The starting design is a 79-residue minibinder that lies along a strand and a helix of its target, an AB hydrolase-1 domain-containing protein from Dikarya.

The target sequence, possibly only part of the protein, is: MSYRRQHLLSADGTKIWAECAGNPSKPAVVFLHGLTSGLFVFDRQFSDENLLKDLYMIRYDLRGHGQSDYPATPTAYESRRYAEDFDAVCKWAEANKPVVLGW

The starting binder sequence is: MKVKAELFKIGDRNYVAVSVEVDGKYIPAAVFPIPEITEEAEKFVKRLEEELRKFFESDEKELVLEFDGTTLIARKTSQ

Co-folded model of the target and the binder:
Amino acid sequence: MSYRRQHLLSADGTKIWAECAGNPSKPAVVFLHGLTSGLFVFDRQFSDENLLKDLYMIRYDLRGHGQSDYPATPTAYESRRYAEDFDAVCKWAEANKPVVLGW
Amino acid sequence: MKVKAELFKIGDRNYVAVSVEVDGKYIPAAVFPIPEITEEAEKFVKRLEEELRKFFESDEKELVLEFDGTTLIARKTSQ
Repeated sequence: MSYRRQHLLSADGTKIWAECAGNPSKPAVVFLHGLTSGLFVFDRQFSDENLLKDLYMIRYDLRGHGQSDYPATPTAYESRRYAEDFDAVCKWAEANKPVVLGW
Repeated sequence: MKVKAELFKIGDRNYVAVSVEVDGKYIPAAVFPIPEITEEAEKFVKRLEEELRKFFESDEKELVLEFDGTTLIARKTSQ
């Protein structure tokens, strides 16, 4: 199964870089990177042939990280904004009730 | 170590957003969906804050929490 990657628009217009890979008919897992990191920390998982066969894997760069936008205002980093990003990613990936893996 | 968990309705969907305090600023740690904002969800949010605080202060490498069909897995250090 090939993977997709795209800049998505969050509710406030911030661009969010998202990637998905694996089998869309399998259980969905969203991988959330930690502070000061990026989606690259999951490169090992996203290249694992067994995981790609058995899961639908989704990752994205949080706002202010990696290939996502870096809005300059403090209000752009409020908790609601992060929830809006997650919503946009899940809608794009068509991931319903994913398992969420975070740090 | 301060952990904050907040409930948000975005469109017709509901989410828990988790953040931790670093140097006086709350930094995002996790987001996951919930089916409905209820009294049970508010109680879960408070339990989540406490469980995550205990987890970060412990030597445990993994914490698994489930709420109403949604699973959150938190892991420490490198992936």

The binder's fifth strand pairs with a target strand, its Thr71, Ile73 and Arg75 forming backbone hydrogen bonds with target Val100 and Gly102. Binder Phe8, Ile10, Tyr15, Pro28 and Val31 cover the target helix from Ser79 to Asp87, while binder Val22 and Ile27 rest against target Leu35.

All structures and effects on binding are computed rather than measured, and reflect how a predicted interface is judged. Each round makes substitutions in the parent sequence, the best binder so far.

## Round 1: Ile27His

Binder Ile27, on the third strand, touches target Leu35. The Ile27His variant is predicted to bind more strongly than the starting design and becomes the parent sequence. Histidine keeps the same contact, so the contacts do not explain the gain, although a more polar side chain may suit this position.

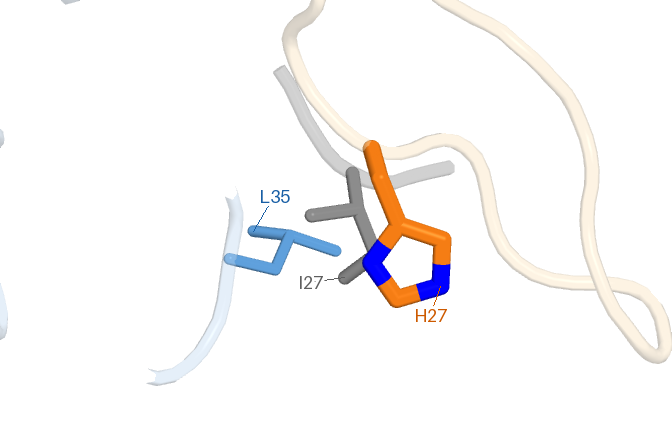
Ile27His beside target Leu35, with the old side chain gray, the new one orange and the target blue. In every panel, a dashed line is a polar contact in that particular model; the discussion ignores those that don't recur across predictions.

## Round 2: Arg13Tyr

In the parent sequence, Arg13 on the second strand lies against target Lys91. The prediction places Arg13Tyr below the parent. Tyrosine still meets Lys91, and binder Pro28 gains contact with target Leu62. Losing the positive charge may matter, since this arginine forms a salt bridge with target Asp87 in the starting model.

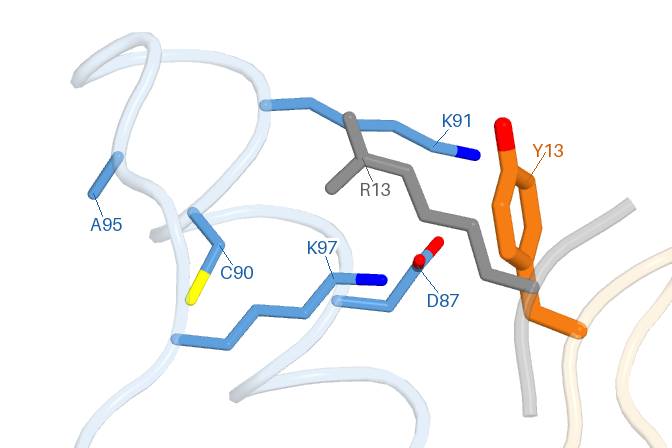
Arg13Tyr with target Asp87, Cys90 and Lys91.

## Round 3: Thr77Val

Binder Thr77 sits in the terminal loop against target Trp103. Were the binder to take on Thr77Val, the expected result would be a loss of binding. Valine is similar in size and keeps the contact, which suggests that threonine's hydroxyl is useful in this loop.

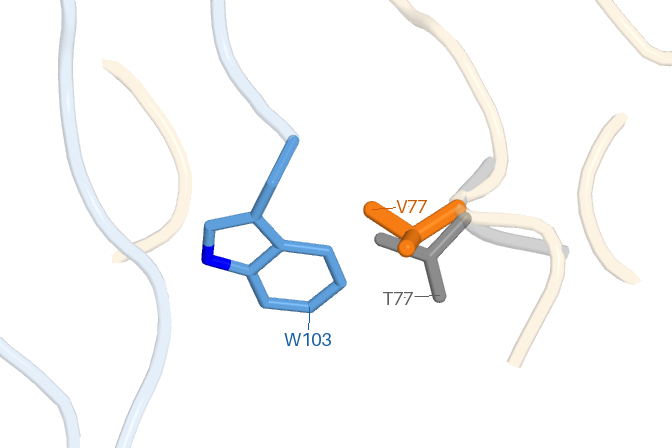
Thr77Val beside target Trp103.

## Round 4: Glu6Asn, His27Val, Ala29Glu and Thr77Leu

Binder Glu6 hydrogen-bonds to target Ser79, binder His27 and Thr77 touch target Leu35 and Trp103 respectively, and binder Ala29 has no steady partner. With all four substituted, predicted binding is far weaker than that of the parent sequence. The variant cannot be placed reliably on the target, so its contacts are unknown and no single substitution can be blamed.

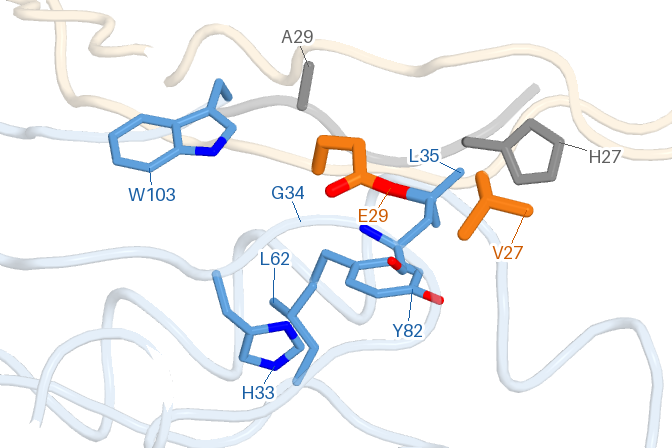
Ala29Glu and His27Val with target Leu35, Leu62, Tyr82 and Trp103.

## Round 5: Ser19Asn

Binder Ser19, on the second strand, hydrogen-bonds to target Ser79. Modelling puts Ser19Asn below the parent sequence. Asparagine keeps the bond and also presses against Ser79, while binder Ala29 reaches target Trp103. The larger amide may crowd the site, but the contacts themselves reveal no cause for the decline.

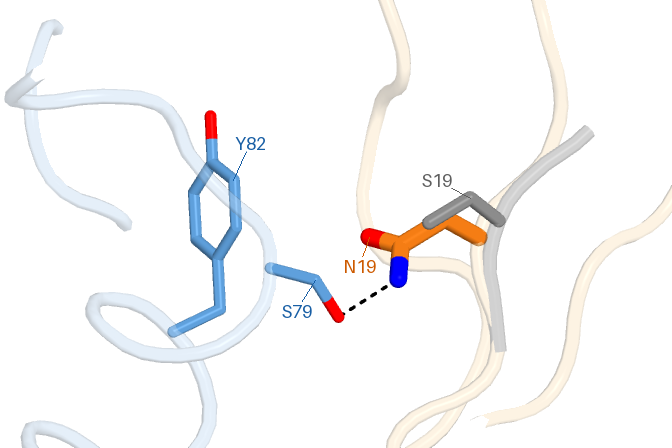
Ser19Asn with target Ser79 and Tyr82.

## Round 6: Ile10Glu, Ala29Asp, Val31Asp and Thr77Leu

Binder Ile10 lies on target Ala83, Glu84 and Asp87, and binder Val31 on target Tyr82, Ala83 and Phe86. Binder Ala29 has no consistent contact, and binder Thr77 touches target Trp103. Adopting these four substitutions would bring a large predicted loss of binding, and no dependable complex emerges. Carboxylates facing acidic and hydrophobic parts of the helix are a plausible cause, though this round does not separate their effects.

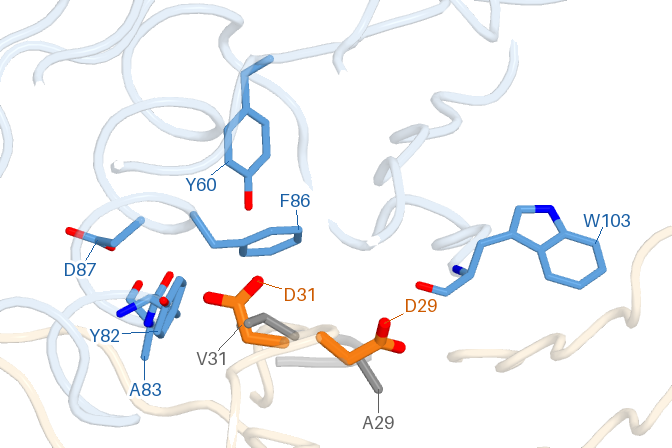
Val31Asp and Ala29Asp, laid onto the earlier design's pose, with target Tyr82, Ala83, Phe86 and Trp103.

## Round 7: Arg75Asp

In the parent sequence, Arg75 on the fifth strand leans on target Trp103. The Arg75Asp variant has stronger computed binding, and the substitution is carried forward. Aspartate restores the backbone hydrogen bond to target Gly102 seen in the starting model, and binder Ala29, Leu52 and Ala74 now meet target Trp103. Removing the long arginine probably lets the strands pair more fully and the tryptophan settle against the binder.

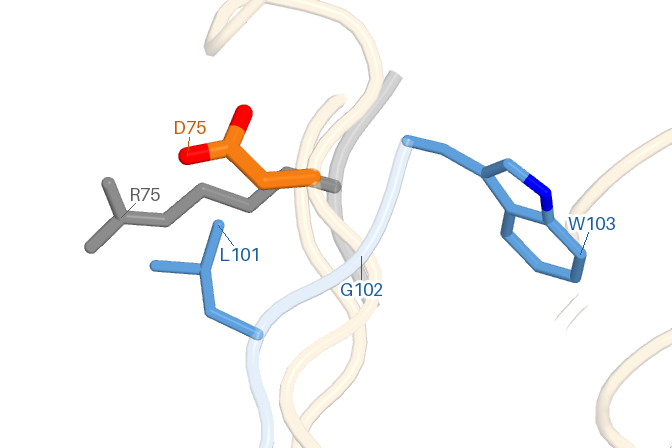
Arg75Asp with target Leu101, Gly102 and Trp103.

## Round 8: Val31Asp

Binder Val31, on the third strand, nestles against target Tyr82, Ala83 and Phe86. The calculation ranks Val31Asp alone far below the parent sequence and finds no reliable binding arrangement. Burying a carboxylate in this hydrophobic patch would strip it of water without offering a compensating charge. The same penalty could be enough to account for round 6.

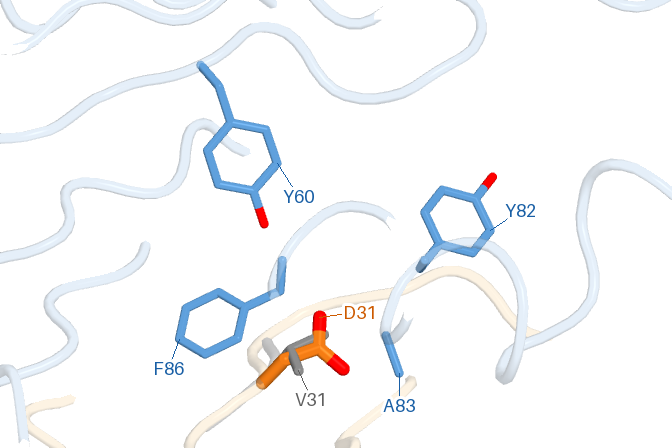
Val31Asp with target Tyr82, Ala83 and Phe86.

## Round 9: Lys43Glu

Lys43, on the binder's helix, makes no lasting contact with the target. Introducing Lys43Glu would leave predicted binding about the same, so the parent sequence stands. Glutamate also finds no partner, which is probably why the charge reversal is tolerated.

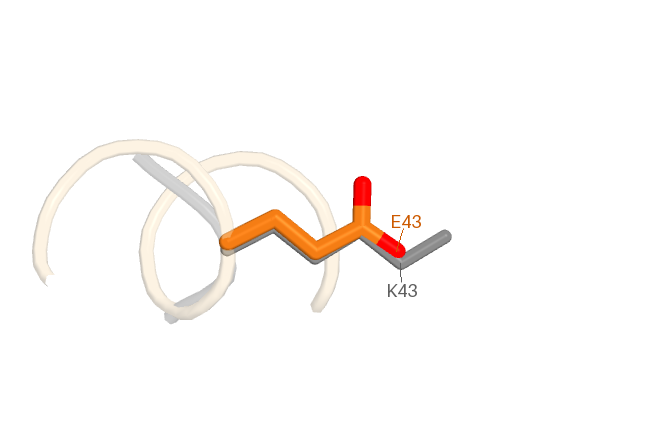
Lys43Glu, with no target residue near enough to be drawn.

## Round 10: Lys9Asp, Pro28Trp, Thr71Leu and Gln79Ser

Binder Lys9 bonds through its backbone to target Arg80, and binder Pro28 touches target Tyr82. Binder Thr71 meets target Val99 and Val100, while binder Gln79 grazes target Ser37 and Val41. This variant's modelled binding is far weaker than that of the parent sequence.

Binder positions 9 and 71 keep their contacts, but the new tryptophan lies on target Gly102 and Trp103 instead of Tyr82, and the serine only brushes Trp103. Binder Ser19, His27 and Ala29 lose their partners, and binder Asp12 gains a salt bridge to target Lys91 while approaching the like charge of target Asp87. Bulk at binder position 28 may disturb the fit, though it is not tested alone.

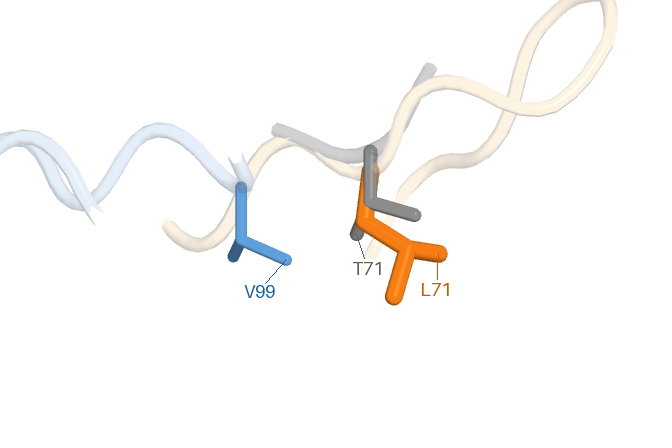
Thr71Leu beside target Val99.

## Round 11: Lys9Tyr, Ile10Leu, Pro28Trp and Asp75Arg

Binder Lys9, Ile10 and Pro28 contact the target helix between Arg80 and Asp87, and binder Asp75 pairs with target Gly102. The prediction sets the combined substitutions far below the parent sequence, with no trustworthy placement on the target. Reversing round 7 and again putting tryptophan at position 28 may both contribute, but their shares are unknown.

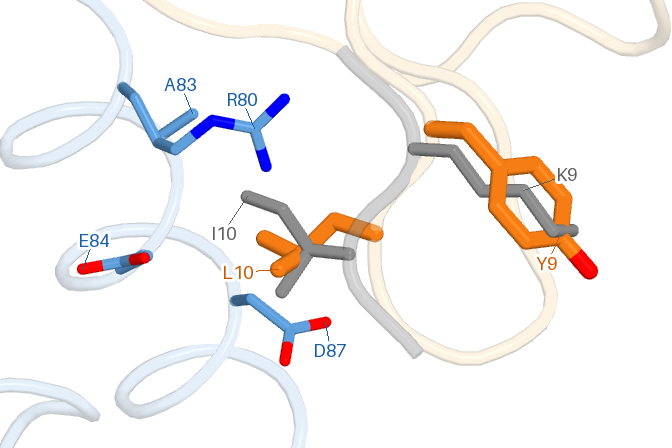
Ile10Leu and Lys9Tyr with target Arg80, Ala83, Glu84 and Asp87.

## Round 12: His27Thr

Binder His27 rests on target Leu35. Were the binder to carry His27Thr, essentially no change in binding would be expected, and histidine is retained. Threonine keeps the contact, although binder Ser78 loses a hydrogen bond to the backbone of target Trp103. Together with round 1, this suggests that polarity matters more here than the histidine ring itself.

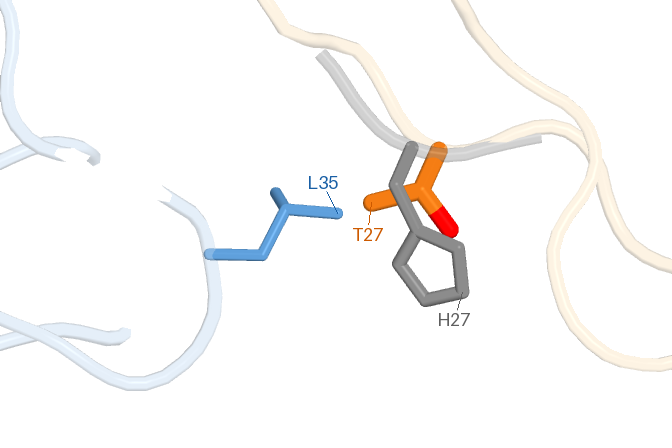
His27Thr beside target Leu35.

## Round 13: Phe8His, Pro28Val, Pro35Asp and Thr71Val

Binder Phe8, on the first strand, covers target Ser79, Arg80 and Ala83, and binder Pro28 touches target Tyr82. Binder Pro35, in a loop, has no stable partner, while binder Thr71 lies along target Val99 and Val100. The resulting variant is predicted to bind more strongly than the parent sequence, and all four substitutions are carried forward.

Histidine preserves the ring's packing and adds hydrogen bonds to target Ser79 and the backbone of Arg80. Binder Val28 touches target Ser79 as well as Tyr82, binder Asp35 forms a salt bridge with target Lys97, and binder Val71 maintains the strand pairing. Binder Tyr15, Ala17 and Pro33 gain contacts with target Ala83, Ser79 and Lys97 respectively, while binder Ser19 loses its hydrogen bond. Adding polar interactions while preserving packing probably helps, but the credit belongs to the set.

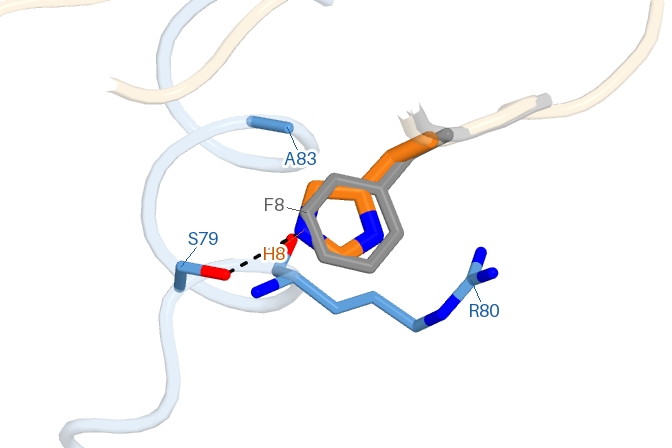
Phe8His with target Ser79, Arg80 and Ala83.

## Round 14: Asp75Val

Binder Asp75 shares a backbone hydrogen bond with target Gly102. Modelling ranks Asp75Val below the parent sequence. Valine keeps that bond and adds contact with target Leu101, but binder Ala74 loses target Trp103, and binder Gln79 loses target Leu32 and His33. Since aspartate also outperforms arginine, a short, acidic side chain may best position the binder's tail.

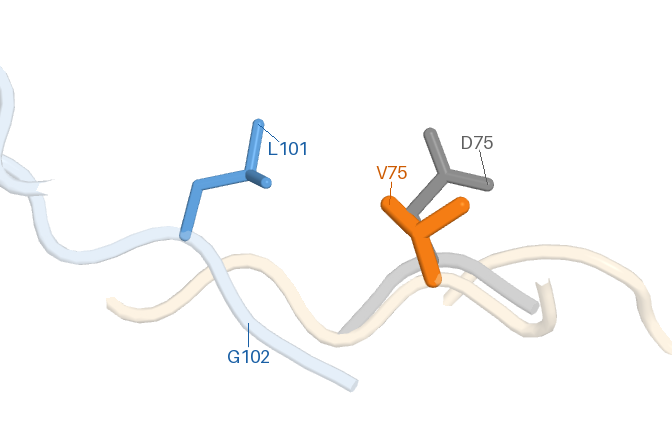
Asp75Val with target Leu101 and Gly102.

## Round 15: Arg13Pro, Phe32Glu, Asp35Glu and Ile73Tyr

Binder Arg13, Phe32 and Asp35 meet target Lys91, Val100 and Lys97 respectively, and binder Ile73 lies on target Val99 and Leu101 within the paired strands. Making these four substitutions would cause a large computed loss of binding, leaving the binder's placement uncertain. Proline in a strand, charge against a valine and extra bulk at the pairing edge are all possible causes.

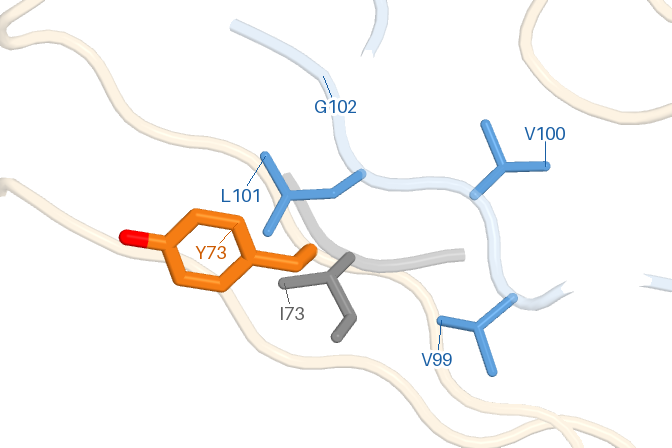
Ile73Tyr, laid onto the earlier design's pose, with target Val99 to Gly102.

## Round 16: Phe56Tyr

Phe56, on the binder's helix, touches target Trp103. Predicted binding of the Phe56Tyr variant is on par with that of the parent sequence, which is kept. Tyrosine retains the contact and bonds to the tryptophan's backbone, binder Ala29 gains a hydrogen bond to the same residue, and binder Val22 reaches target Leu35. Binder Ala30, Leu52 and Asp35 lose packing contacts, so gains and losses may cancel.

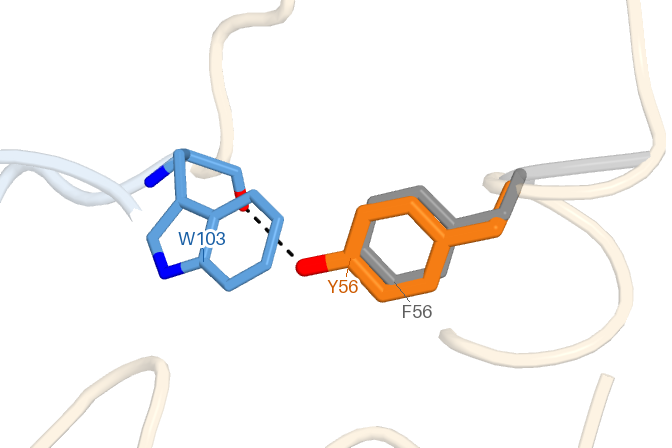
Phe56Tyr beside target Trp103.

## Round 17: Ile10Arg, Val22Tyr, Val31Leu and Val71Trp

Binder Ile10 and Val31 cover the target helix between Arg80 and Asp87, binder Val22 skims target Leu35, and binder Val71 adjoins target Val99 and Val100. The calculation places this variant far below the parent sequence and yields no credible complex. Every substitution enlarges a side chain, so crowding is plausible, although none can be singled out.

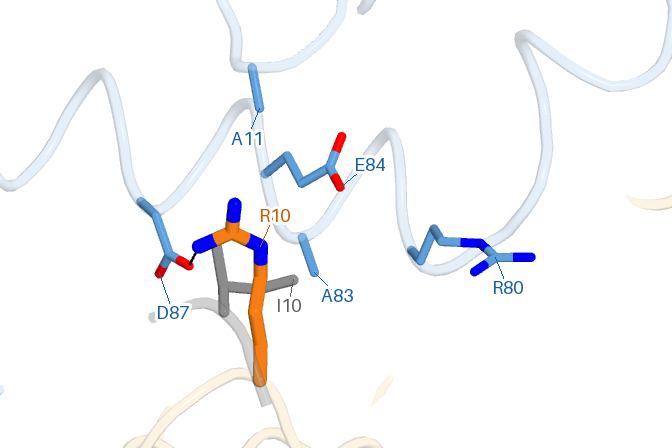
Ile10Arg with target Arg80, Ala83, Glu84 and Asp87.

## What the predictions favor

The best design is that of round 13, which carries Phe8His, Ile27His, Pro28Val, Pro35Asp, Thr71Val and Arg75Asp. Its interface is confidently modelled, and its predicted binding is far better than that of the starting design.

Its sequence is: MKVKAELHKIGDRNYVAVSVEVDGKYHVAAVFPIDEITEEAEKFVKRLEEELRKFFESDEKELVLEFDGTVLIADKTSQ

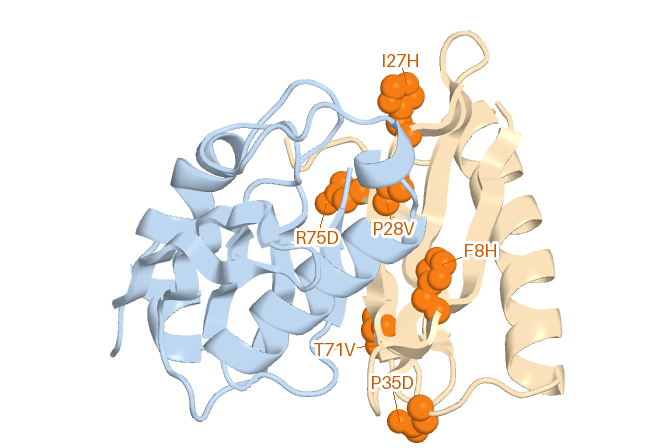
The final complex, with the target pale blue, the binder pale orange and the side chains that differ from the start as orange spheres.

The predictions favor a binder that covers the target helix while pairing with the target strand. On the helix, binder Ile10 and Val31 supply compact hydrophobic side chains, with the clearest evidence at position 31. Binder Tyr15 hydrogen-bonds to target Asp87, and binder His8, Val28, Asp35 and Val71, favored as a group, combine close packing with hydrogen bonds and a salt bridge. Along the strand, binder Val71, Leu72 and Ile73 provide aliphatic contacts, and a short aspartate at position 75 appears to leave room for target Trp103. Polar residues are preferred at binder positions 27 and 77, arginine over tyrosine at 13, and serine over asparagine at 19.

The predictions argue most clearly against a negative charge facing target Tyr82, Ala83 and Phe86, and also against arginine or valine at binder position 75. Added bulk at binder positions 28, 71 and 73 appears only in combinations that fare far worse, so it warrants caution, although its individual cost is unresolved.